Nanobody mutations at the cysteine loop of a DsbD N-terminal domain

The chemical problem here is to grip a surface made mostly of loops, where exposed backbone and charged side chains lie among prolines, methionines and a phenylalanine. A binder has to cover the greasy parts without stranding polar groups away from water. The target is the N-terminal domain of the thiol:disulfide interchange protein DsbD from Bacteroidota, and the binder is a nanobody. All structures and binding effects below are predictions, obtained by evaluating modelled interfaces, and none is measured.

Target sequence: MIFRYVCIIFSVLHAIGQTPVLWKASTQYLNSNHALTFTFEAEIAPGWHMYSQHLKADGPVPTHFDFSKCPGFIALTGLPEEIGIQREFVPAFGDTLLVFHNRARFIQSATASVLKPFSFDVAIDYMLCNERMCLPPKTEIVHVKSPVK

Starting nanobody: QVQLVESGGGSVQAGGSLRLSCAASGKTSSLLTLGWFRQAPGKEREGVAALLIIIGFKYYADSVKGRFTVSLDNAKNTVYLQMNSLKPEDTALYYCAAAREMLLQAPVPEYYDYWGQGTQVTVSA

Folding the sequences together gives this model.
Amino acid sequence: MIFRYVCIIFSVLHAIGQTPVLWKASTQYLNSNHALTFTFEAEIAPGWHMYSQHLKADGPVPTHFDFSKCPGFIALTGLPEEIGIQREFVPAFGDTLLVFHNRARFIQSATASVLKPFSFDVAIDYMLCNERMCLPPKTEIVHVKSPVK
Amino acid sequence: QVQLVESGGGSVQAGGSLRLSCAASGKTSSLLTLGWFRQAPGKEREGVAALLIIIGFKYYADSVKGRFTVSLDNAKNTVYLQMNSLKPEDTALYYCAAAREMLLQAPVPEYYDYWGQGTQVTVSA
């Protein structure tokens, strides 16, 4: 019966979720009260993969984070760090590409000039492919907020 | 539904050129991959070229690389296959095909949703 319930839940997610990925965001203050990170994690369905922000090849669309709605008192440091990246030859594109399988984590470092509550949306552009096909590039809106104290 | 109509086939001497056209009509906004296939008598249908519309990626079979070019005119909903330096072994019935998925691999007939009726290309020695 447990297997049957898992199949039902999976089928419902396909009917309403539309894509083989689930995004999560979290915010964490670091040792300094003013230093923080925003972590974006994609859980990628088996058989699918996502691409690095730093692709230099023709073909797939690189992952891109739009922080334009980030409050002015929060300063971002560089681009998100990529955790779980793999370098592999992808025959369909004839190139060695930077990809994520199963899980992708992106860690954005930041500093807050004042310590006050915040919330804002981040738009994430990404593309998913399996061995046969790609889905059209998509944008996910992920809500980011200050941690609960 | 989508309809595909090929044109531009004909006879040409080796070394010559032809341009095939494929006019698409119907729900063309659903199409994500356009492909060209060919079938010579007694042979399996084979993929020749493909175009992934959204990202502009183009695929060519090794046998036609550097000689054939696939392109799309969005305004006319027409895909072209420019065939240069034609050889007798290019003689075949050429098919236009389209898919609702962005297909990554060499064109595989089973993954294409819509097909034209074909246009004959004959290359004499």

Numbering runs sequentially along each chain, with no antibody scheme. In the starting model, the nanobody's CDR3 follows the target's C129–C134 loop: E101 forms a salt bridge with R132, M102 and L104 make main-chain hydrogen bonds with C134 and R132 respectively, and Y111 rests against R132. From CDR2, I54 meets the target's P136 and P137, while I55 and F57 meet its F93. This design is the current lead at the outset.

1. F57I/L104F/Q105E/Y111E is predicted to destabilize the complex severely. In the current lead, F57 lies against the target's F93, L104 nestles among A92, F93, C129 and R132–C134, Y111 leans on R132, and Q105 grazes E131 and R132. The mutant cannot be placed reliably. It removes two aromatic rings, enlarges an enclosed leucine and adds acidic groups, and any of these could be responsible.

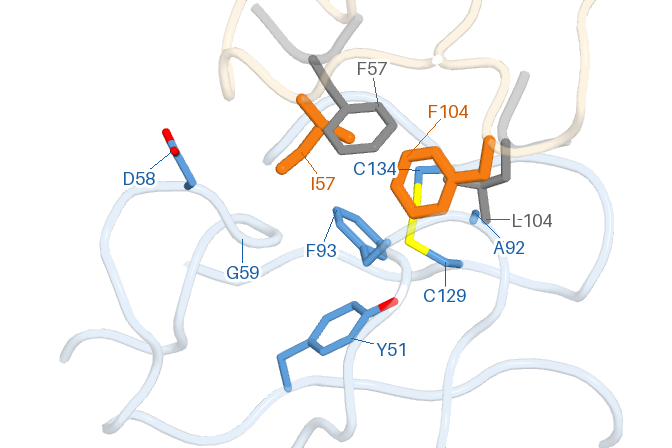
L104F and F57I near target residues A92, F93, C129 and C134, with old side chains in gray, new ones in orange and the target's residues in blue. Here and below, any dashes link polar atoms that lie close in one sampled model; the text goes by what most predictions agree on, which may be fewer bonds.

2. E101F gives a large predicted loss. The CDR3 glutamate pairs with the target's R132 and touches M133, whereas the phenylalanine mutant has no dependable binding geometry. A ring could in principle lie against either side chain, but it cannot balance the arginine's charge, so the missing salt bridge is the likely cause.

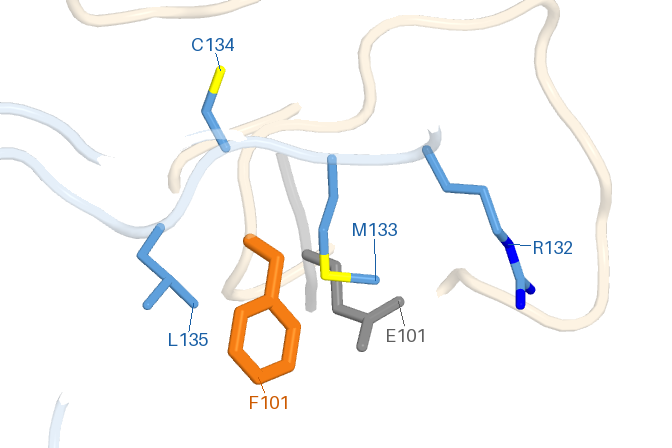
E101F beside target residues R132, M133 and C134.

3. With M102L, the nanobody is much less likely to bind, by the model. M102 holds the target's C134 through both a backbone hydrogen bond and close packing, and with leucine the model settles on no clear arrangement. Leucine has the same backbone groups and is also hydrophobic, which suggests that its shorter, branched shape is the difficulty.

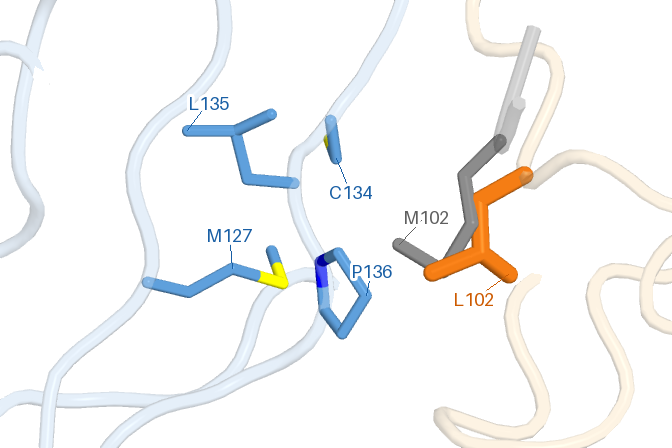
M102L with target residues M127, C134, L135 and P136.

4. L103K also brings a large predicted loss. This CDR3 leucine only brushes the target's R132 and M133, yet the lysine mutant's placement is uncertain. Such light contacts explain little. A positive charge near R132 may be unwelcome, or the leucine may help to shape its own loop.

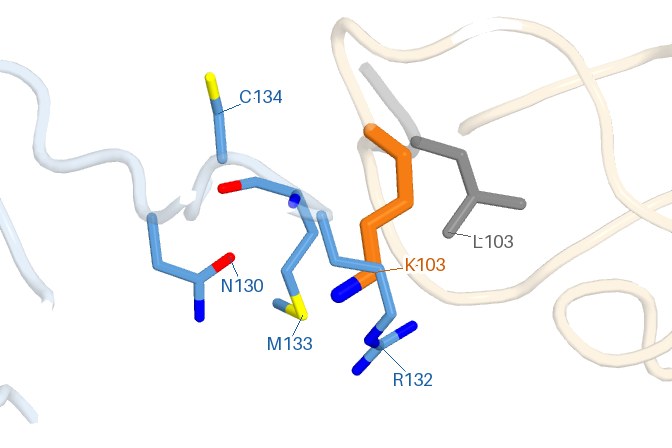
L103K, laid onto the earlier design's pose, near target residues N130, R132 and M133.

5. I54L is predicted to stabilize the complex greatly, and this mutant becomes the current lead. In CDR2, leucine covers the target's P136 and P137 just as isoleucine does. The new contact is in CDR3, where Q105 now makes a main-chain hydrogen bond with the target's R132. Moving the branch point one carbon outward may let the nanobody seat better against the rigid prolines, bringing CDR3 into closer register.

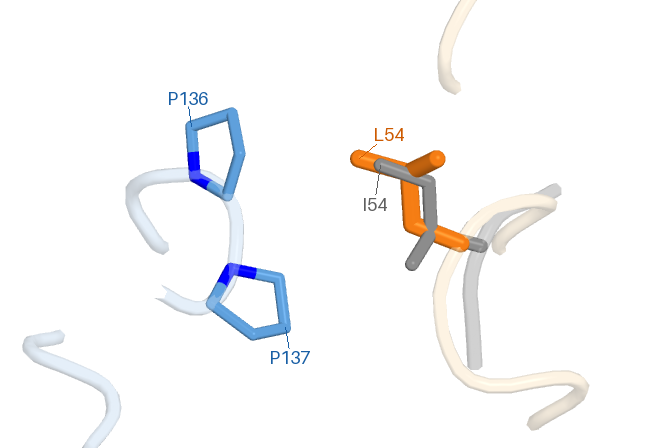
I54L against target residues P136 and P137.

6. L32F/L103M/L104G/Y111V makes binding far less likely, by the model. Beforehand, L32 in CDR1 skims the target's P136, L103 skims R132 and M133, Y111 contacts R132, and L104 fills the space between F93 and the cysteine loop. Afterwards there is no trustworthy interface to inspect. Glycine at 104 is a natural suspect, since it would leave a cavity and loosen the backbone, but its effect cannot be separated from the others.

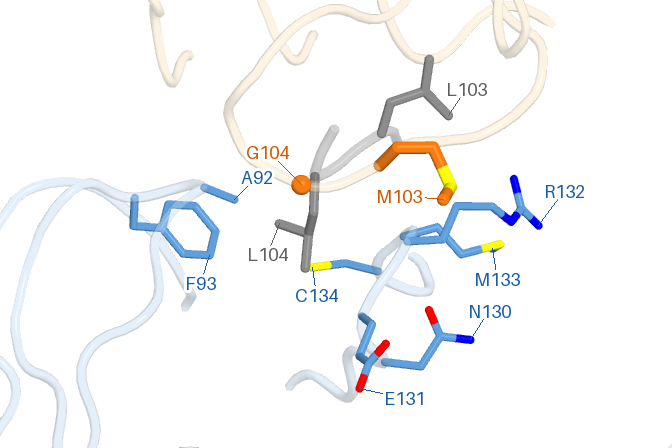
L104G and L103M, laid onto the earlier design's pose, near target residues A92, F93 and R132–C134.

7. For Q105L, the predicted loss is large. The glutamine's backbone hydrogen bond to the target's R132 disappears, and the leucine turns up against A92 instead. A side-chain swap does not remove main-chain groups, so this points to a shift of the loop or of the whole nanobody, which the new hydrophobic contact apparently fails to repay.

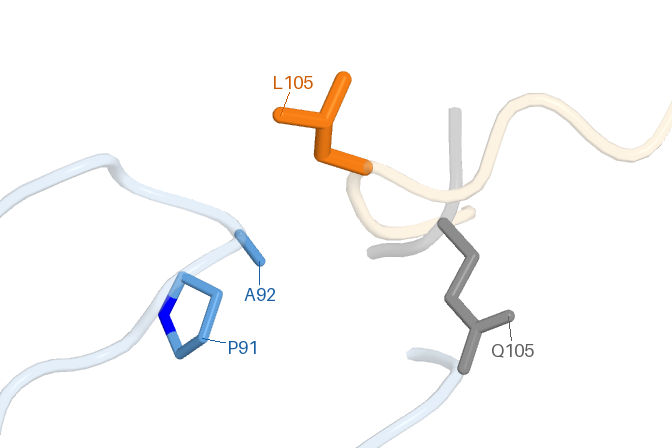
Q105L near target residues P91 and A92, with the old binder laid onto the new pose.

8. I55H is predicted to destabilize the complex strongly. The CDR2 isoleucine sits against the target's F93, and with histidine the docking becomes unreliable. Imidazole is flat and polar, so it probably matches this greasy spot poorly in both shape and chemistry.

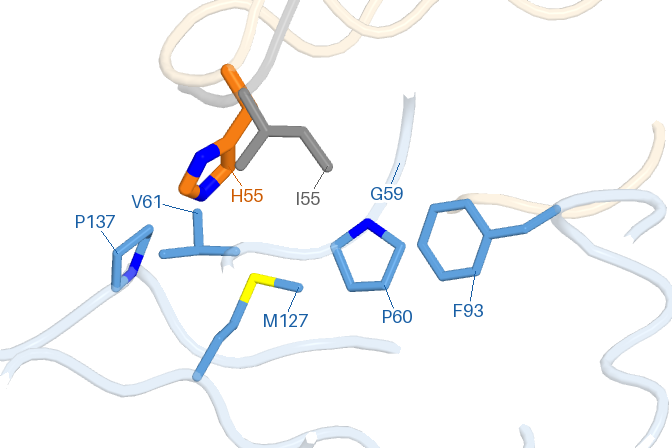
I55H, laid onto the earlier design's pose, among target residues G59, V61, F93 and M127.

9. M102L, now in the presence of L54, again gives a large predicted loss. Methionine keeps its hydrogen bond and packing with the target's C134 in the current lead, while the mutant has no well-defined bound position. The change in CDR2 evidently does not make up for replacing it.

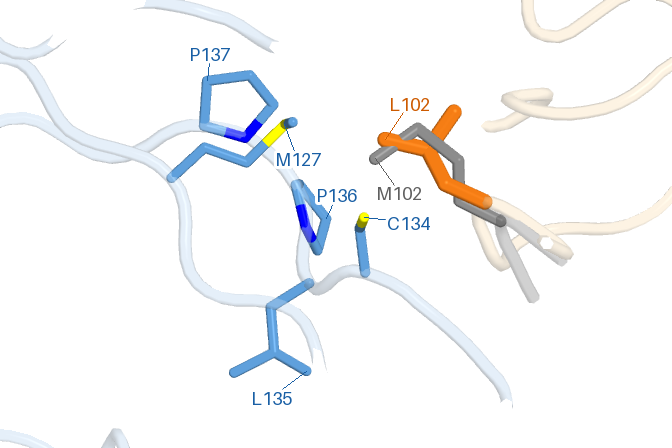
M102L next to target residues M127, C134, P136 and P137.

10. The I55V mutant is far less likely to bind, by the model. Valine keeps the branching and hydrophobicity of isoleucine and lacks just one carbon, yet the contact with the target's F93 gives way to an uncertain placement. Taken with the histidine result, this suggests that the position needs the right reach as well as a nonpolar surface.

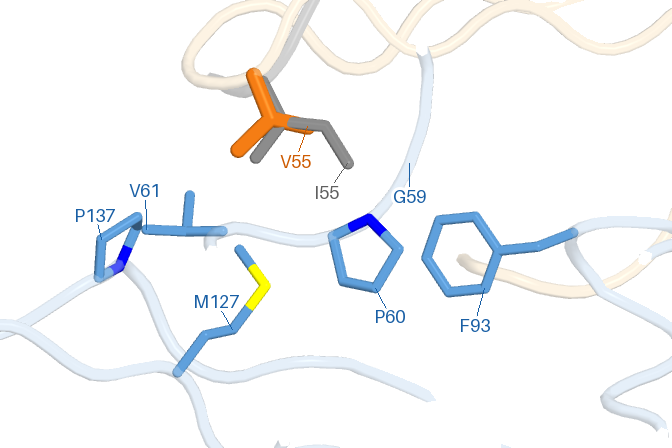
I55V facing target residues G59, V61, F93 and M127.

11. M102V is predicted to destabilize the complex sharply. The methionine's hold on the target's C134 has no credible counterpart in the mutant. Valine is shorter still than leucine and branches right beside the backbone. Both results fit the idea that a long, flexible, unbranched chain lies best along this stretch of the target.

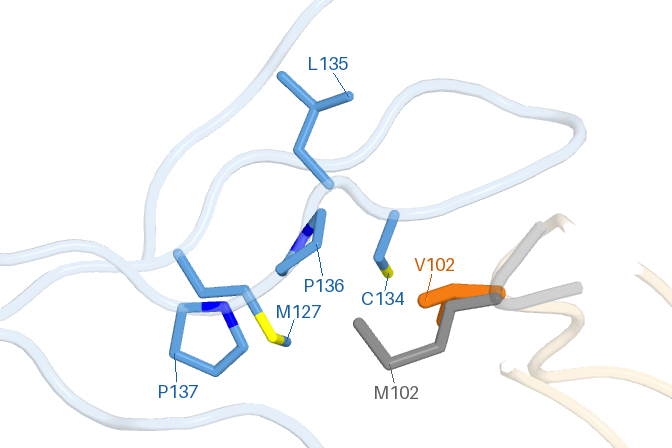
M102V, laid onto the earlier design's pose, beside target residues M127, C134 and P136.

12. G56R/R100I/Q105L/P107G yields a predicted gain, and all four mutations pass into the current lead. Position 56 in CDR2 and positions 100 and 107 in CDR3 make no persistent contact with the target before or after. L105 keeps the backbone hydrogen bond to the target's R132 and adds packing against that residue, in contrast to mutant 7. Perhaps replacing the nearby proline with glycine lets the loop accommodate leucine, but no single mutation can be given the credit.

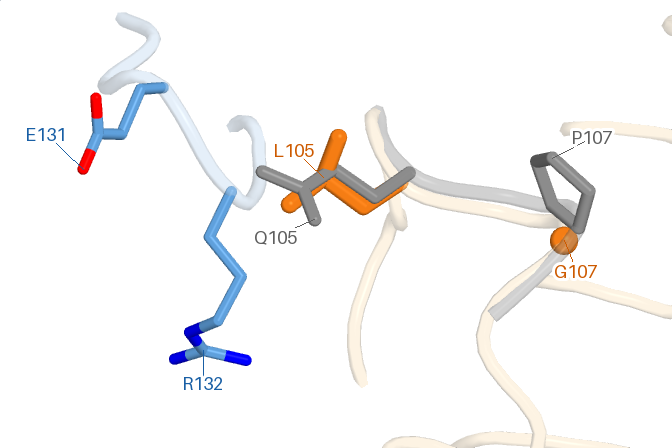
Q105L and P107G near target residues E131 and R132.

13. F57Y produces a predicted loss. In CDR2, phenylalanine touches the target's G59 and F93. Tyrosine retains both, reaches D58, and hydrogen bonds to the backbone of A92 and F93. The added contacts therefore do not explain the result. One possibility is that taking the hydroxyl out of water costs more than its new bonds return.

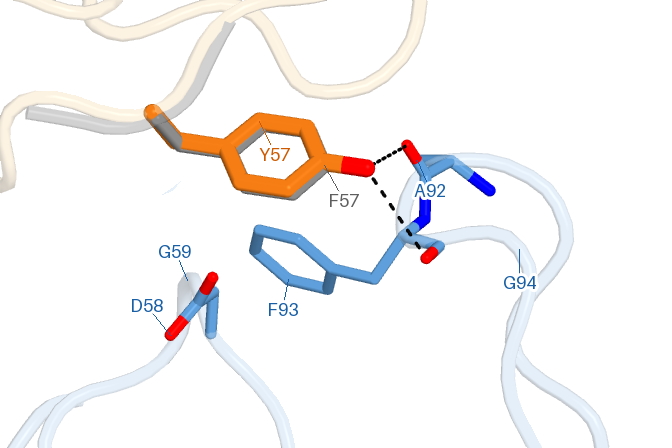
F57Y with target residues D58, G59, A92 and F93.

14. I55F leaves the nanobody much less likely to bind, by the model. One might expect a ring to stack with the target's F93, which the isoleucine contacts, but no convincing complex emerges. With a polar ring, a smaller aliphatic group and a larger nonpolar ring all disfavored, the simplest reading is a space closely fitted to isoleucine.

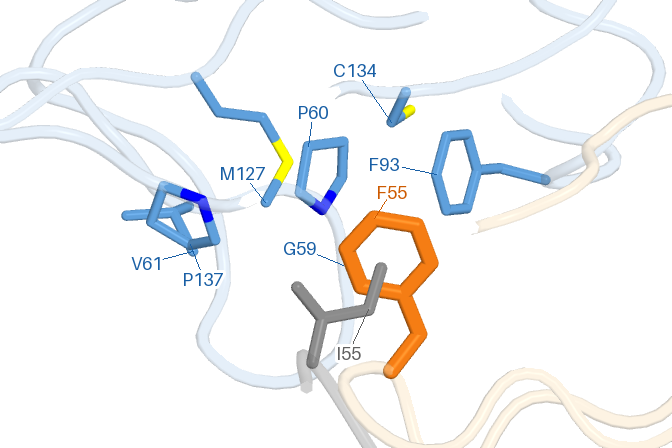
I55F among target residues G59, V61, F93 and M127.

15. M102L, in the background carrying the mutations of mutant 12, is predicted to destabilize the complex, though less severely than before. This time the interface is defined, and leucine preserves both the backbone hydrogen bond and the packing with the target's C134. The remodelled CDR3 may tolerate the swap better. The unchanged contacts do not account for the remaining penalty, which may reflect a poorer fit of the branched side chain.

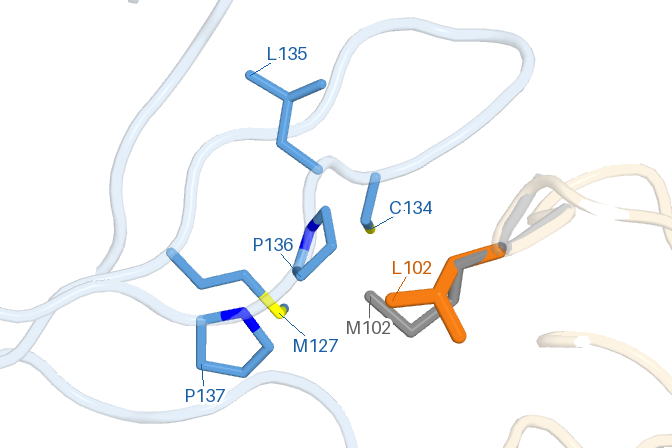
M102L alongside target residues M127, C134, L135 and P136.

16. K58R gives a predicted gain and becomes the current lead. Neither lysine nor arginine at this CDR2 position holds a lasting contact with the target, but the surroundings adjust. The nanobody's R56 now meets the target's D58 and M102 reaches P136, while F57 loses touch with G59. The charge is unchanged, so the benefit is probably indirect, perhaps a small repositioning of CDR2.

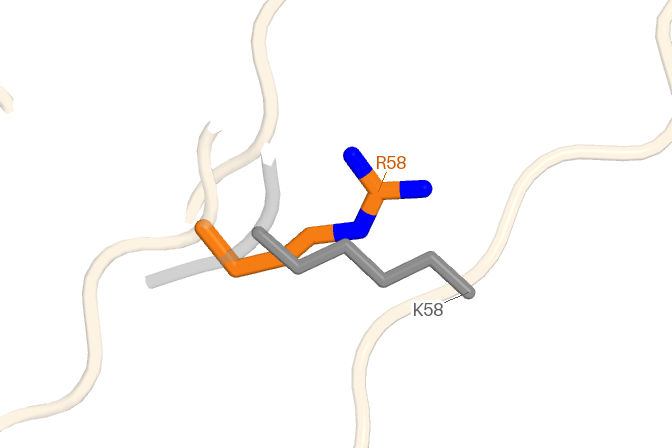
K58R, with no target residue close enough to be drawn.

The best design overall is mutant 16, which carries I54L/G56R/K58R/R100I/Q105L/P107G. It is far more likely to bind than the starting nanobody, by the model, and its interface is predicted with confidence.

Final nanobody: QVQLVESGGGSVQAGGSLRLSCAASGKTSSLLTLGWFRQAPGKEREGVAALLILIRFRYYADSVKGRFTVSLDNAKNTVYLQMNSLKPEDTALYYCAAAIEMLLLAGVPEYYDYWGQGTQVTVSA

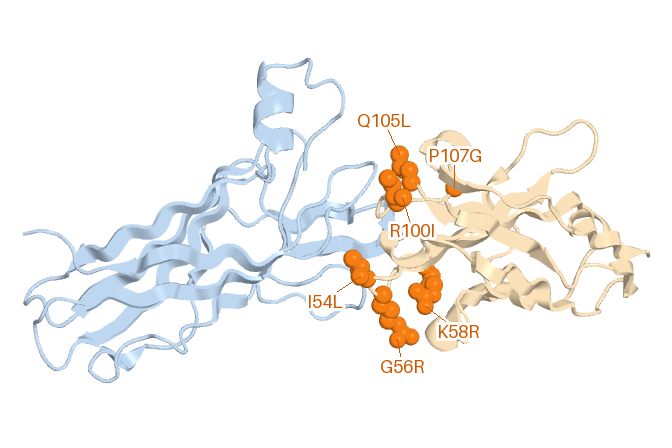
The whole final complex, with the target in pale blue, the nanobody in pale orange and the side chains that differ from the start as orange spheres.

The predictions favor a binder that pairs its backbone with the target's cysteine loop and surrounds those bonds with closely fitted side chains. In CDR3, positions 102, 104 and 105 supply the main-chain bonds to the target's C134 and R132. Glutamate at 101 answers the charge of R132, and unbranched methionine at 102 extends over C134, P136 and P137. L104 bridges F93 and the loop, and Y111 flanks R132, although neither is varied alone. Leucine at 105 lies against E131 and R132, but is favored only in the company of the other mutations of mutant 12.

In CDR2, the model prefers leucine at 54 against the target's P136, isoleucine at 55 among G59, F93 and M127, and phenylalanine at 57 beside A92 and F93. R56 forms a salt bridge with the target's D58 in the final model, and arginine at 58 seems to help indirectly. The changes to avoid are trading the acid at 101 for a ring, branching at 102, lysine at 103, a smaller or aromatic residue at 55, and a hydroxyl on the ring at 57. On this surface, the predictions distinguish sharply between hydrophobic side chains of similar size, and an extra hydrogen bond is no guarantee of a gain.